# Substitutions in a minibinder against DNA topoisomerase IV

The starting design was a 66-residue minibinder with two helices and a short tail, modelled on a sequence annotated as DNA topoisomerase IV from unclassified Flavobacteriaceae, possibly a single domain of it.

Target: MRLFFRFVLVFILFTACYTTERNCKPFQTGSYSFYTVVDGDTLSSRFVRNDSIEIDYFFATPDTANIRWVSDCECIVTKRNPLTFQEAKAVQMKILSTFEDGYIFEYNLVGDRSNVQRGRVKREME

Starting binder: SEEEIKELIRALVKLLKRLEAERAALEAAGEEGSPEGKRTSRLIEAVEKELRKYYYVIFFYFSNEQ

Modelled complex:
């Protein structure tokens, strides 16, 4: 009779195929820039963010917003000093993709997905 | 109306870009502190102040035109 080696170590490696998730936490703070185009003309903007506040430098006057992170990649933005009733509405911001030098995000008024805007920001070196 | 506001924003942005070019030319000529340079800077600030009034329209209704 032949002795059979059973190497039935079927370690079913549960292949939890983890796709690399976007890592949003490093982008919750820091300094960033982006630009918007109006009829072929470029408007540049910068902002700085910490855990609870974002300061937007759209033109010369800084504009402060409160930030509440509801997940690693999603926050609610509320202007501190809104100039109009429309600006008083909360904005939902979501980081969609992250890169070494920035991220792509989308934003909409909270509760209103009929007008979703997307943007890309570049991280600035301090 | 919304379209009139958008046309005003387009005009203000074009004006801002011309004033910024004028300021850059004055700076290159060393005249940023001249009466013309100071007037140009004040005009830029006034145009920027007007555009700030339309922040919501600019960021929620123009951003997708590209």
């Amino acid at each position: 009779m032949r002795l059979f080696f059973r190497f039935v170590l079927v370690f079913i490696l549960f292949t939890a195929c983890y796709t690399t998730e976007r890592n949003c936490k490093p982008f919750q703070t820091g300094s960033y820039s982006f630009y918007t185009v109006v009829d072929g003309d470029t408007l540049s903007s910068r902002f700085v963010r910490n855990d609870s506040i974002e300061i937007d430098y759209f033109f010369a006057t800084p504009d402060t917003a409160n930030i509440r992170w509801v997940s690693d990649c999603e926050c609610i933005v509320t202007k501190r000093n809104p100039l109009t009733f429309q600006e008083a509405k909360a904005v939902q911001m979501k980081i969609l993709s992250t890169f070494e030098d920035g991220y792509i995000f989308e934003y909409n008024l909270v509760g209103d997905r009929s007008n979703v805007q997307r943007g890309r920001v570049k991280r600035e070196m301090e | 109306s919304e379209e009139e506001i958008k046309e005003l924003i387009r005009a203000l942005v074009k004006l801002l870009k011309r004033l910024e070019a004028e300021r850059a030319a004055l700076e290159a000529a060393g005249e940023e502190g001249s009466p013309e340079g100071k007037r140009t800077s004040r005009l830029i600030e006034a145009v920027e102040k007007e555009l700030r009034k339309y922040y919501y329209v600019i960021f929620f209704y123009f951003s997708n035109e590209q």

The binder's first helix lay against target Val38, Asp39, Asp41 and Leu43. Its second helix set aromatic side chains against target Phe34, Phe58, Tyr107 and Leu109, while binder Arg52 formed salt bridges with target Asp63 and Glu87.

All structures and binding effects here came from computation, not experiment. Each round made substitutions in the incumbent, the best design up to that point.

## Round 1: Y61Q and S63T

The Y61Q/S63T variant was predicted to associate about as readily as the incumbent. Binder Tyr61, ending the second helix, and Ser63, in the tail, had only grazed the target, so there was probably little to lose. Binder Arg52 traded its salt bridge to target Asp63 for a hydrogen bond to Thr61. The starting design stayed.

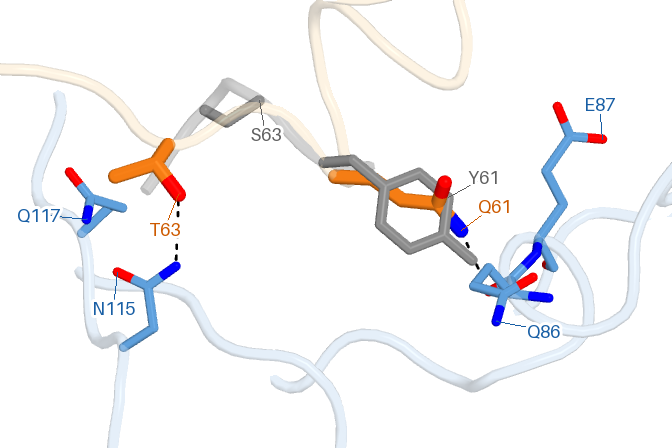
Y61Q and S63T near target Asn115 and Gln117, with the old binder laid onto the new pose, old side chains gray, new ones orange and target residues blue. Dashes in these pictures mark polar contacts in a single prediction; the description keeps to bonds found in a majority of the models.

## Round 2: K17Q and R52L

At first look, K17Q with R52L seemed to hurt predicted binding, and no reliable pose emerged. Binder Lys17 had rested on target Asp41 and hydrogen-bonded to the Thr42 backbone, while Arg52 had paired with two carboxylates. Removing both positive charges from beside acidic residues plausibly explained the loss.

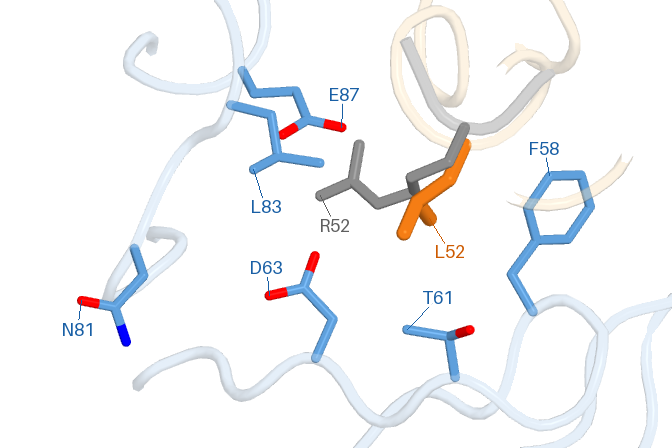
R52L with target Thr61, Asp63, Leu83 and Glu87.

## Round 3: E48G, F62V and Q66S

In a word, the prediction for E48G, F62V and Q66S was neutral. Binder position 48 loosened from target Phe59, position 62 left Val38, and Ser66 found no steady partner. The pose shifted, bringing binder Lys49 to target Thr61 and Lys53 to Leu83, which may have compensated. The incumbent stood.

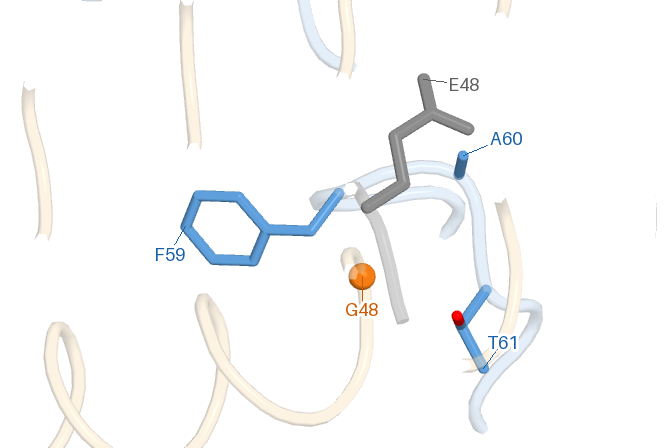
E48G with target Phe59, Ala60 and Thr61.

## Round 4: L51Y and Y55D

The computed call on L51Y with Y55D was worse, and the binder could not be placed with confidence. In the second helix, Leu51 had touched target Phe59, and Tyr55 had lain against target Phe58, Lys79 and Glu87. Aspartate may have been repelled by Glu87, or the larger Tyr51 may not have fitted.

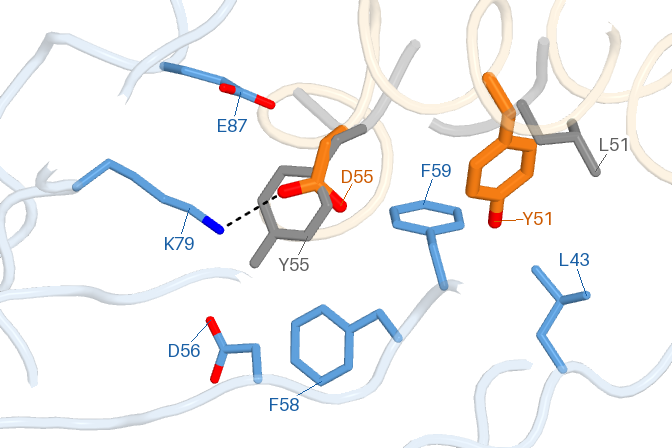
L51Y and Y55D with target Phe58, Phe59, Lys79 and Glu87.

## Round 5: F59V and F60G

F59V with F60G appeared to have little effect on predicted binding. Binder Val59 kept target Phe34 and reached Phe105, but Gly60 gave up the ring that had covered Val91, Tyr107, Asn108 and Leu109. The pose shifted, and binder Tyr55 and Tyr56 moved onto target Phe34 and Tyr107, perhaps standing in for the lost rings. Neither substitution was kept.

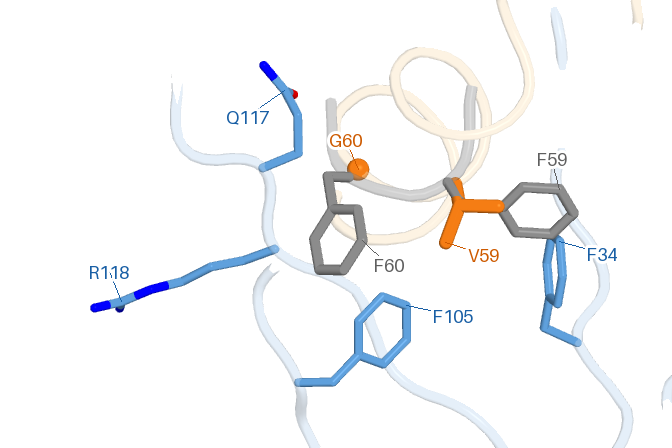
F59V and F60G with target Phe34, Phe105 and Gln117, the old binder laid onto the new pose.

## Round 6: E48Q and S63G

The E48Q/S63G variant was predicted to associate more readily and became the incumbent. Binder Gln48 met target Ala60 where the glutamate had met Phe59, and binder Arg52 and Tyr55 now leaned on that ring. Gly63 only brushed target Thr36. Shedding a negative charge or loosening the tail may have helped, but the contacts gave no clear answer.

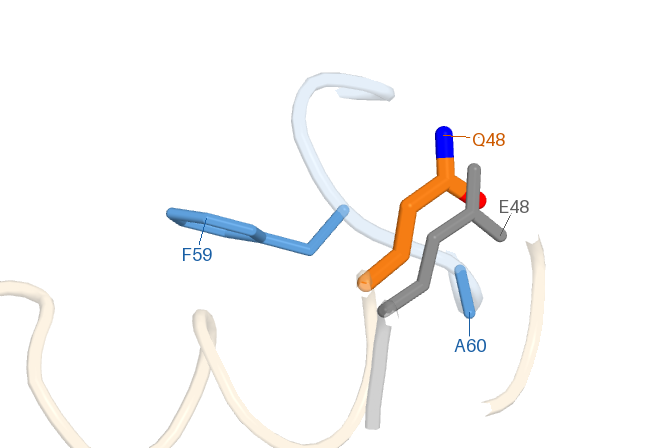
E48Q with target Phe59 and Ala60.

## Round 7: L16Y, Y55F and F59M

L16Y, Y55F and F59M together seemed to leave predicted binding about level. Binder Tyr16 reached from the first helix to target Leu43 and Phe59, while Phe55 settled on Phe58 and lost Lys79 and Glu87. Binder Met59 preserved the Phe34 contact and the backbone hydrogen bond to Tyr107, suggesting that this position did not need a ring. The incumbent remained.

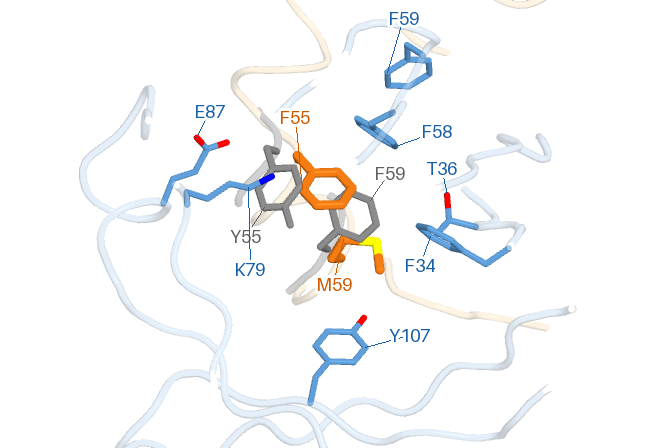
Y55F and F59M with target Phe34, Phe58, Glu87 and Tyr107.

## Round 8: Y55R, Y56R and F59L

The word for Y55R, Y56R and F59L, as modelled, was better, and all three were carried forward. Binder Arg55 formed a salt bridge with target Asp56 and a hydrogen bond to Ser45, while lying along Phe58. Binder Arg56 kept the tyrosine's contacts with target Gln86 and Leu109 and added hydrogen bonds to the backbone of Gln86, Glu87 and Lys89. Leu59 held on to target Phe34 and Tyr107.

Arginine offers a long stem for packing and a charged tip that donates hydrogen bonds, which probably suited these sites, though no substitution was tested alone.

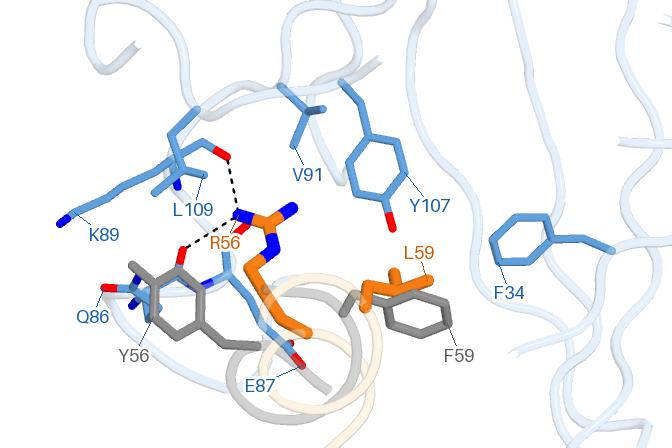
Y56R and F59L with target Phe34, Gln86, Glu87, Lys89 and Tyr107.

## Round 9: V13E, F62V and E65W

The predicted verdict on V13E, F62V and E65W was far worse, with no trustworthy pose. Binder Val13 had nestled among target Val38, Asp41 and Leu43, where a glutamate would face both hydrophobic side chains and a like charge. That made V13E the natural suspect, especially as F62V had been tolerated in round 3. Still, binder Phe62 had also covered target Val38, and Trp65 added bulk where Glu65 had touched Val37.

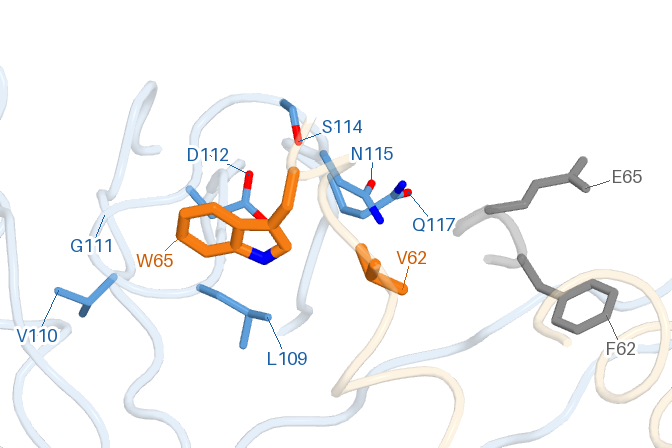
F62V and E65W, laid onto the earlier design's pose, with target Leu109, Asn115 and Gln117.

## Round 10: E7R, R56I and L59F

E7R, R56I and L59F appeared to impair predicted binding. Binder position 7 had no steady contact either way, and Phe59 reproduced the leucine's contacts. Ile56 still touched target Gln86 and Glu87 but lost Leu109 and the backbone hydrogen bonds, the likeliest cost. Binder Arg55 also exchanged target Ser45 for Asp63.

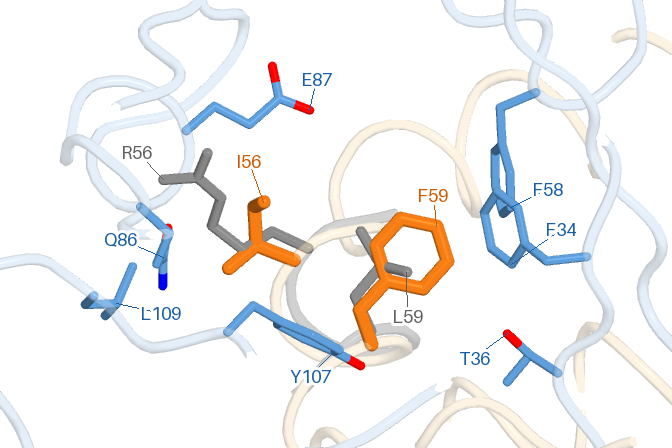
R56I and L59F with target Phe34, Gln86, Glu87 and Leu109.

## Round 11: L16I, R56V and N64S

The L16I/R56V/N64S variant was predicted to associate less readily than the incumbent. Like isoleucine, binder Val56 could not donate the arginine's side-chain hydrogen bonds. Ile16 lost target Phe59, and Ser64 gave up the hydrogen bonds Asn64 had been making to the backbone of target Tyr35 and Arg120. Any of these losses could have contributed.

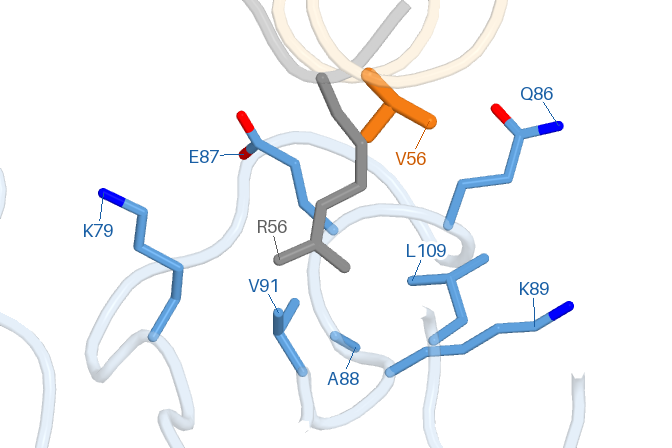
R56V with target Gln86, Glu87, Lys89 and Leu109.

## Round 12: L16A and R52K

On a quick reading, L16A with R52K seemed to weaken predicted binding. Binder Ala16 no longer reached target Phe59. Lys52 kept the charge and stayed on target Thr61, now hydrogen-bonding to its backbone, while binder Asn64 lost its bond to target Arg120. The missing leucine contact was a plausible cause, but the lysine could not be ruled out.

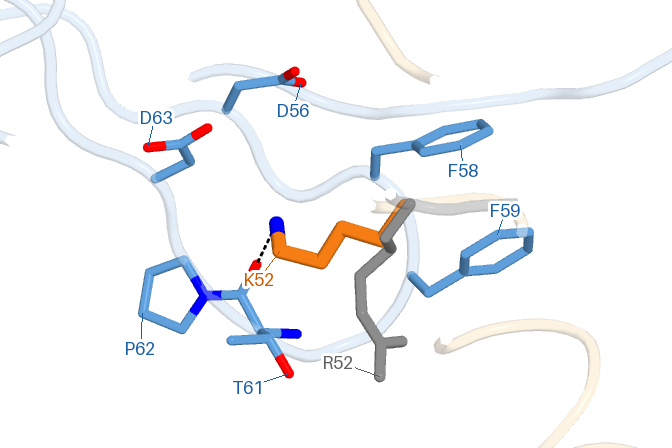
R52K with target Phe59, Thr61 and Asp63.

## Round 13: N64G and E65Q

Summed up in a word, N64G with E65Q was computed to be neutral. Binder Gly64 lost the asparagine's contacts but made a main-chain hydrogen bond with target Arg118, and Gln65 added target Tyr35 to its Val37 contact. Gains and losses along the tail may have cancelled, and the incumbent stayed.

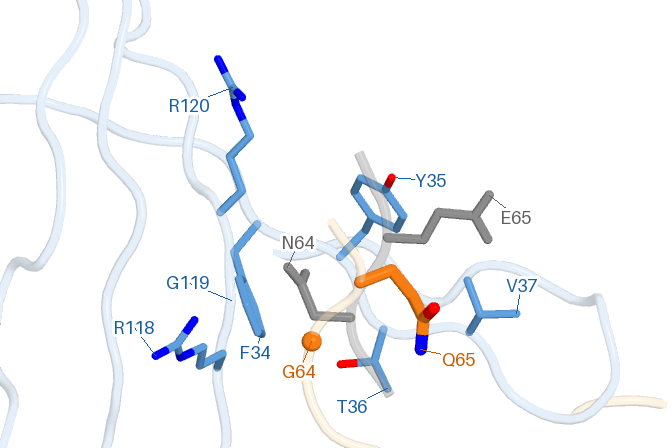
N64G and E65Q with target Tyr35, Val37, Arg118 and Arg120.

## Round 14: R10G, R56P and Y61R

For R10G, R56P and Y61R, the modelled call was worse. Binder Gly10 lost a salt bridge to target Asp39, and Arg61, like the tyrosine, merely skimmed Asn115. Pro56 forfeited the hydrogen bonds to the target backbone, as isoleucine and valine had, and may also have strained the helix.

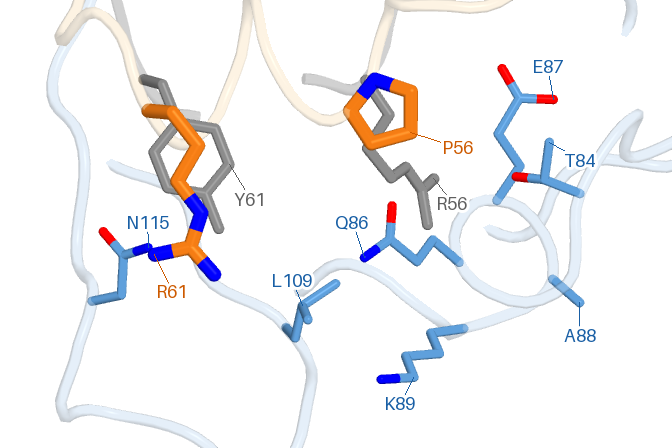
R56P and Y61R with target Gln86, Glu87, Lys89 and Asn115.

## Round 15: Y61F, F62Y and N64Q

Y61F, F62Y and N64Q appeared to improve predicted binding, and the variant took over as incumbent. Binder Phe61 remained peripheral, and Tyr62 stayed on target Val38. The longer Gln64 kept target Phe34 and reached Phe105, while its main chain paired with Arg118 and Arg120. That closer fit to the target's strands may have helped. Binder Arg55 also switched its salt bridge from target Asp56 to Asp63, and Arg10 lost its bridge to Asp39.

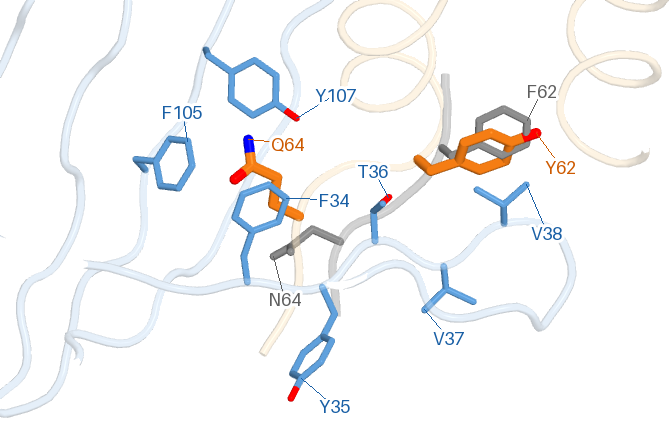
F62Y and N64Q with target Phe34, Val38 and Phe105.

## Round 16: E65Q and Q66S

The E65Q/Q66S variant was predicted to associate more readily, and both substitutions were kept. Binder Gln65 retained a main-chain hydrogen bond with target Tyr35 and now also rested against it. Ser66 kept the contacts with target Arg120, Val121 and Lys122 and added a main-chain bond to Arg120. Each substitution had appeared in a neutral variant, so the gain perhaps depended on their pairing or on the tail's new seating.

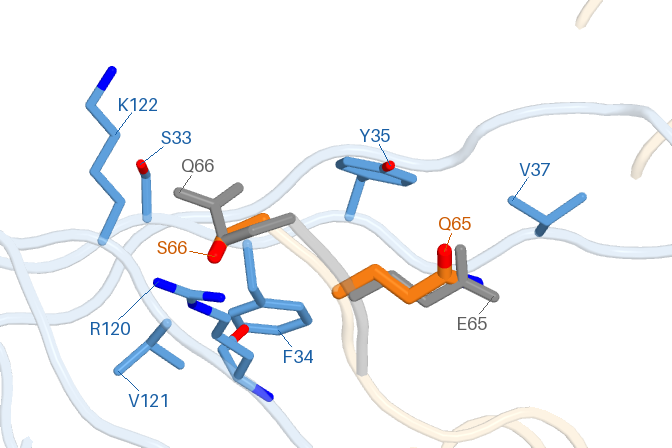
E65Q and Q66S with target Tyr35, Arg120, Val121 and Lys122.

## Round 17: R55Y and I58Y

R55Y with I58Y seemed to hurt predicted binding badly, leaving no dependable pose. Binder Arg55 had bridged target Asp63 and Glu87, which tyrosine could not do, and Ile58 had fitted against target Phe58 and Phe59. Tyrosine had been acceptable at position 55 in the starting design, so the lost salt bridges may have mattered more in this setting, or the larger Tyr58 may have crowded the site.

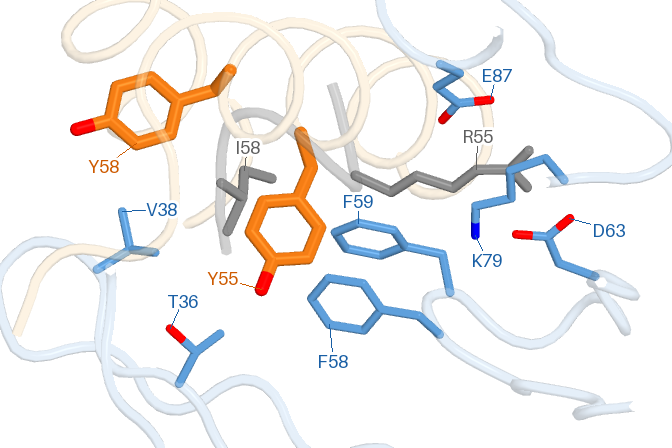
R55Y and I58Y, laid onto the earlier design's pose, with target Phe58, Phe59, Asp63 and Glu87.

## The best design and what the target wants

The best design came from round 16 and carried E48Q, Y55R, Y56R, F59L, Y61F, F62Y, S63G, N64Q, E65Q and Q66S. It was predicted to bind far better than the start, with a confidently modelled interface.

Final binder: SEEEIKELIRALVKLLKRLEAERAALEAAGEEGSPEGKRTSRLIEAVQKELRKYRRVILFFYGQQS

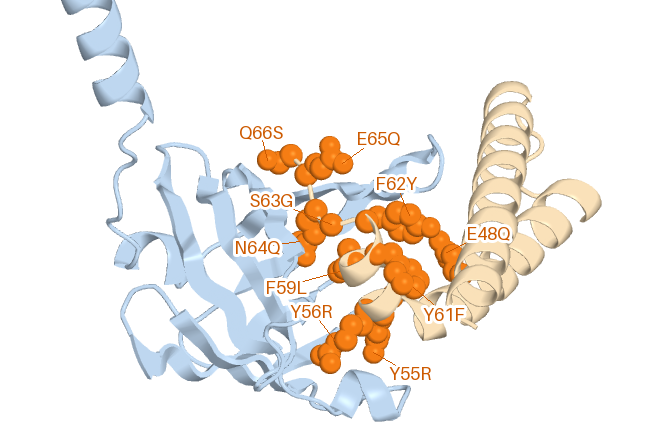
The final complex, with the target pale blue, the binder pale orange and side chains that differ from the start as orange spheres.

Although substitutions always came in groups, the predictions favored arginines on the binder's second helix: Arg52 at target Thr61, Arg55 between Asp63 and Glu87, and Arg56 bonding to the backbone of Gln86, Glu87 and Lys89. Beside them, binder Leu51 and Ile58 supplied aliphatic contacts to the target's Phe58 and Phe59 patch. Binder position 59 accepted several hydrophobic side chains against target Phe34, and Phe60 covered target Tyr107 and Leu109, though its loss was tolerated in a shifted pose.

On the first helix, the predictions favored hydrophobic Val13 against target Val38 and Leu43, basic residues facing Asp39 and Asp41, and a side chain at 16 able to reach target Phe59. In the tail, they favored uncharged Gly63, Gln64, Gln65 and Ser66, with the main chain hydrogen-bonded to the target's strands.

The changes to avoid, judging by the variants predicted to bind worse, were acids at binder positions 13 or 55, short nonpolar residues at 56, removing the positive charges at 17 and 52 together, and tyrosines at both 55 and 58.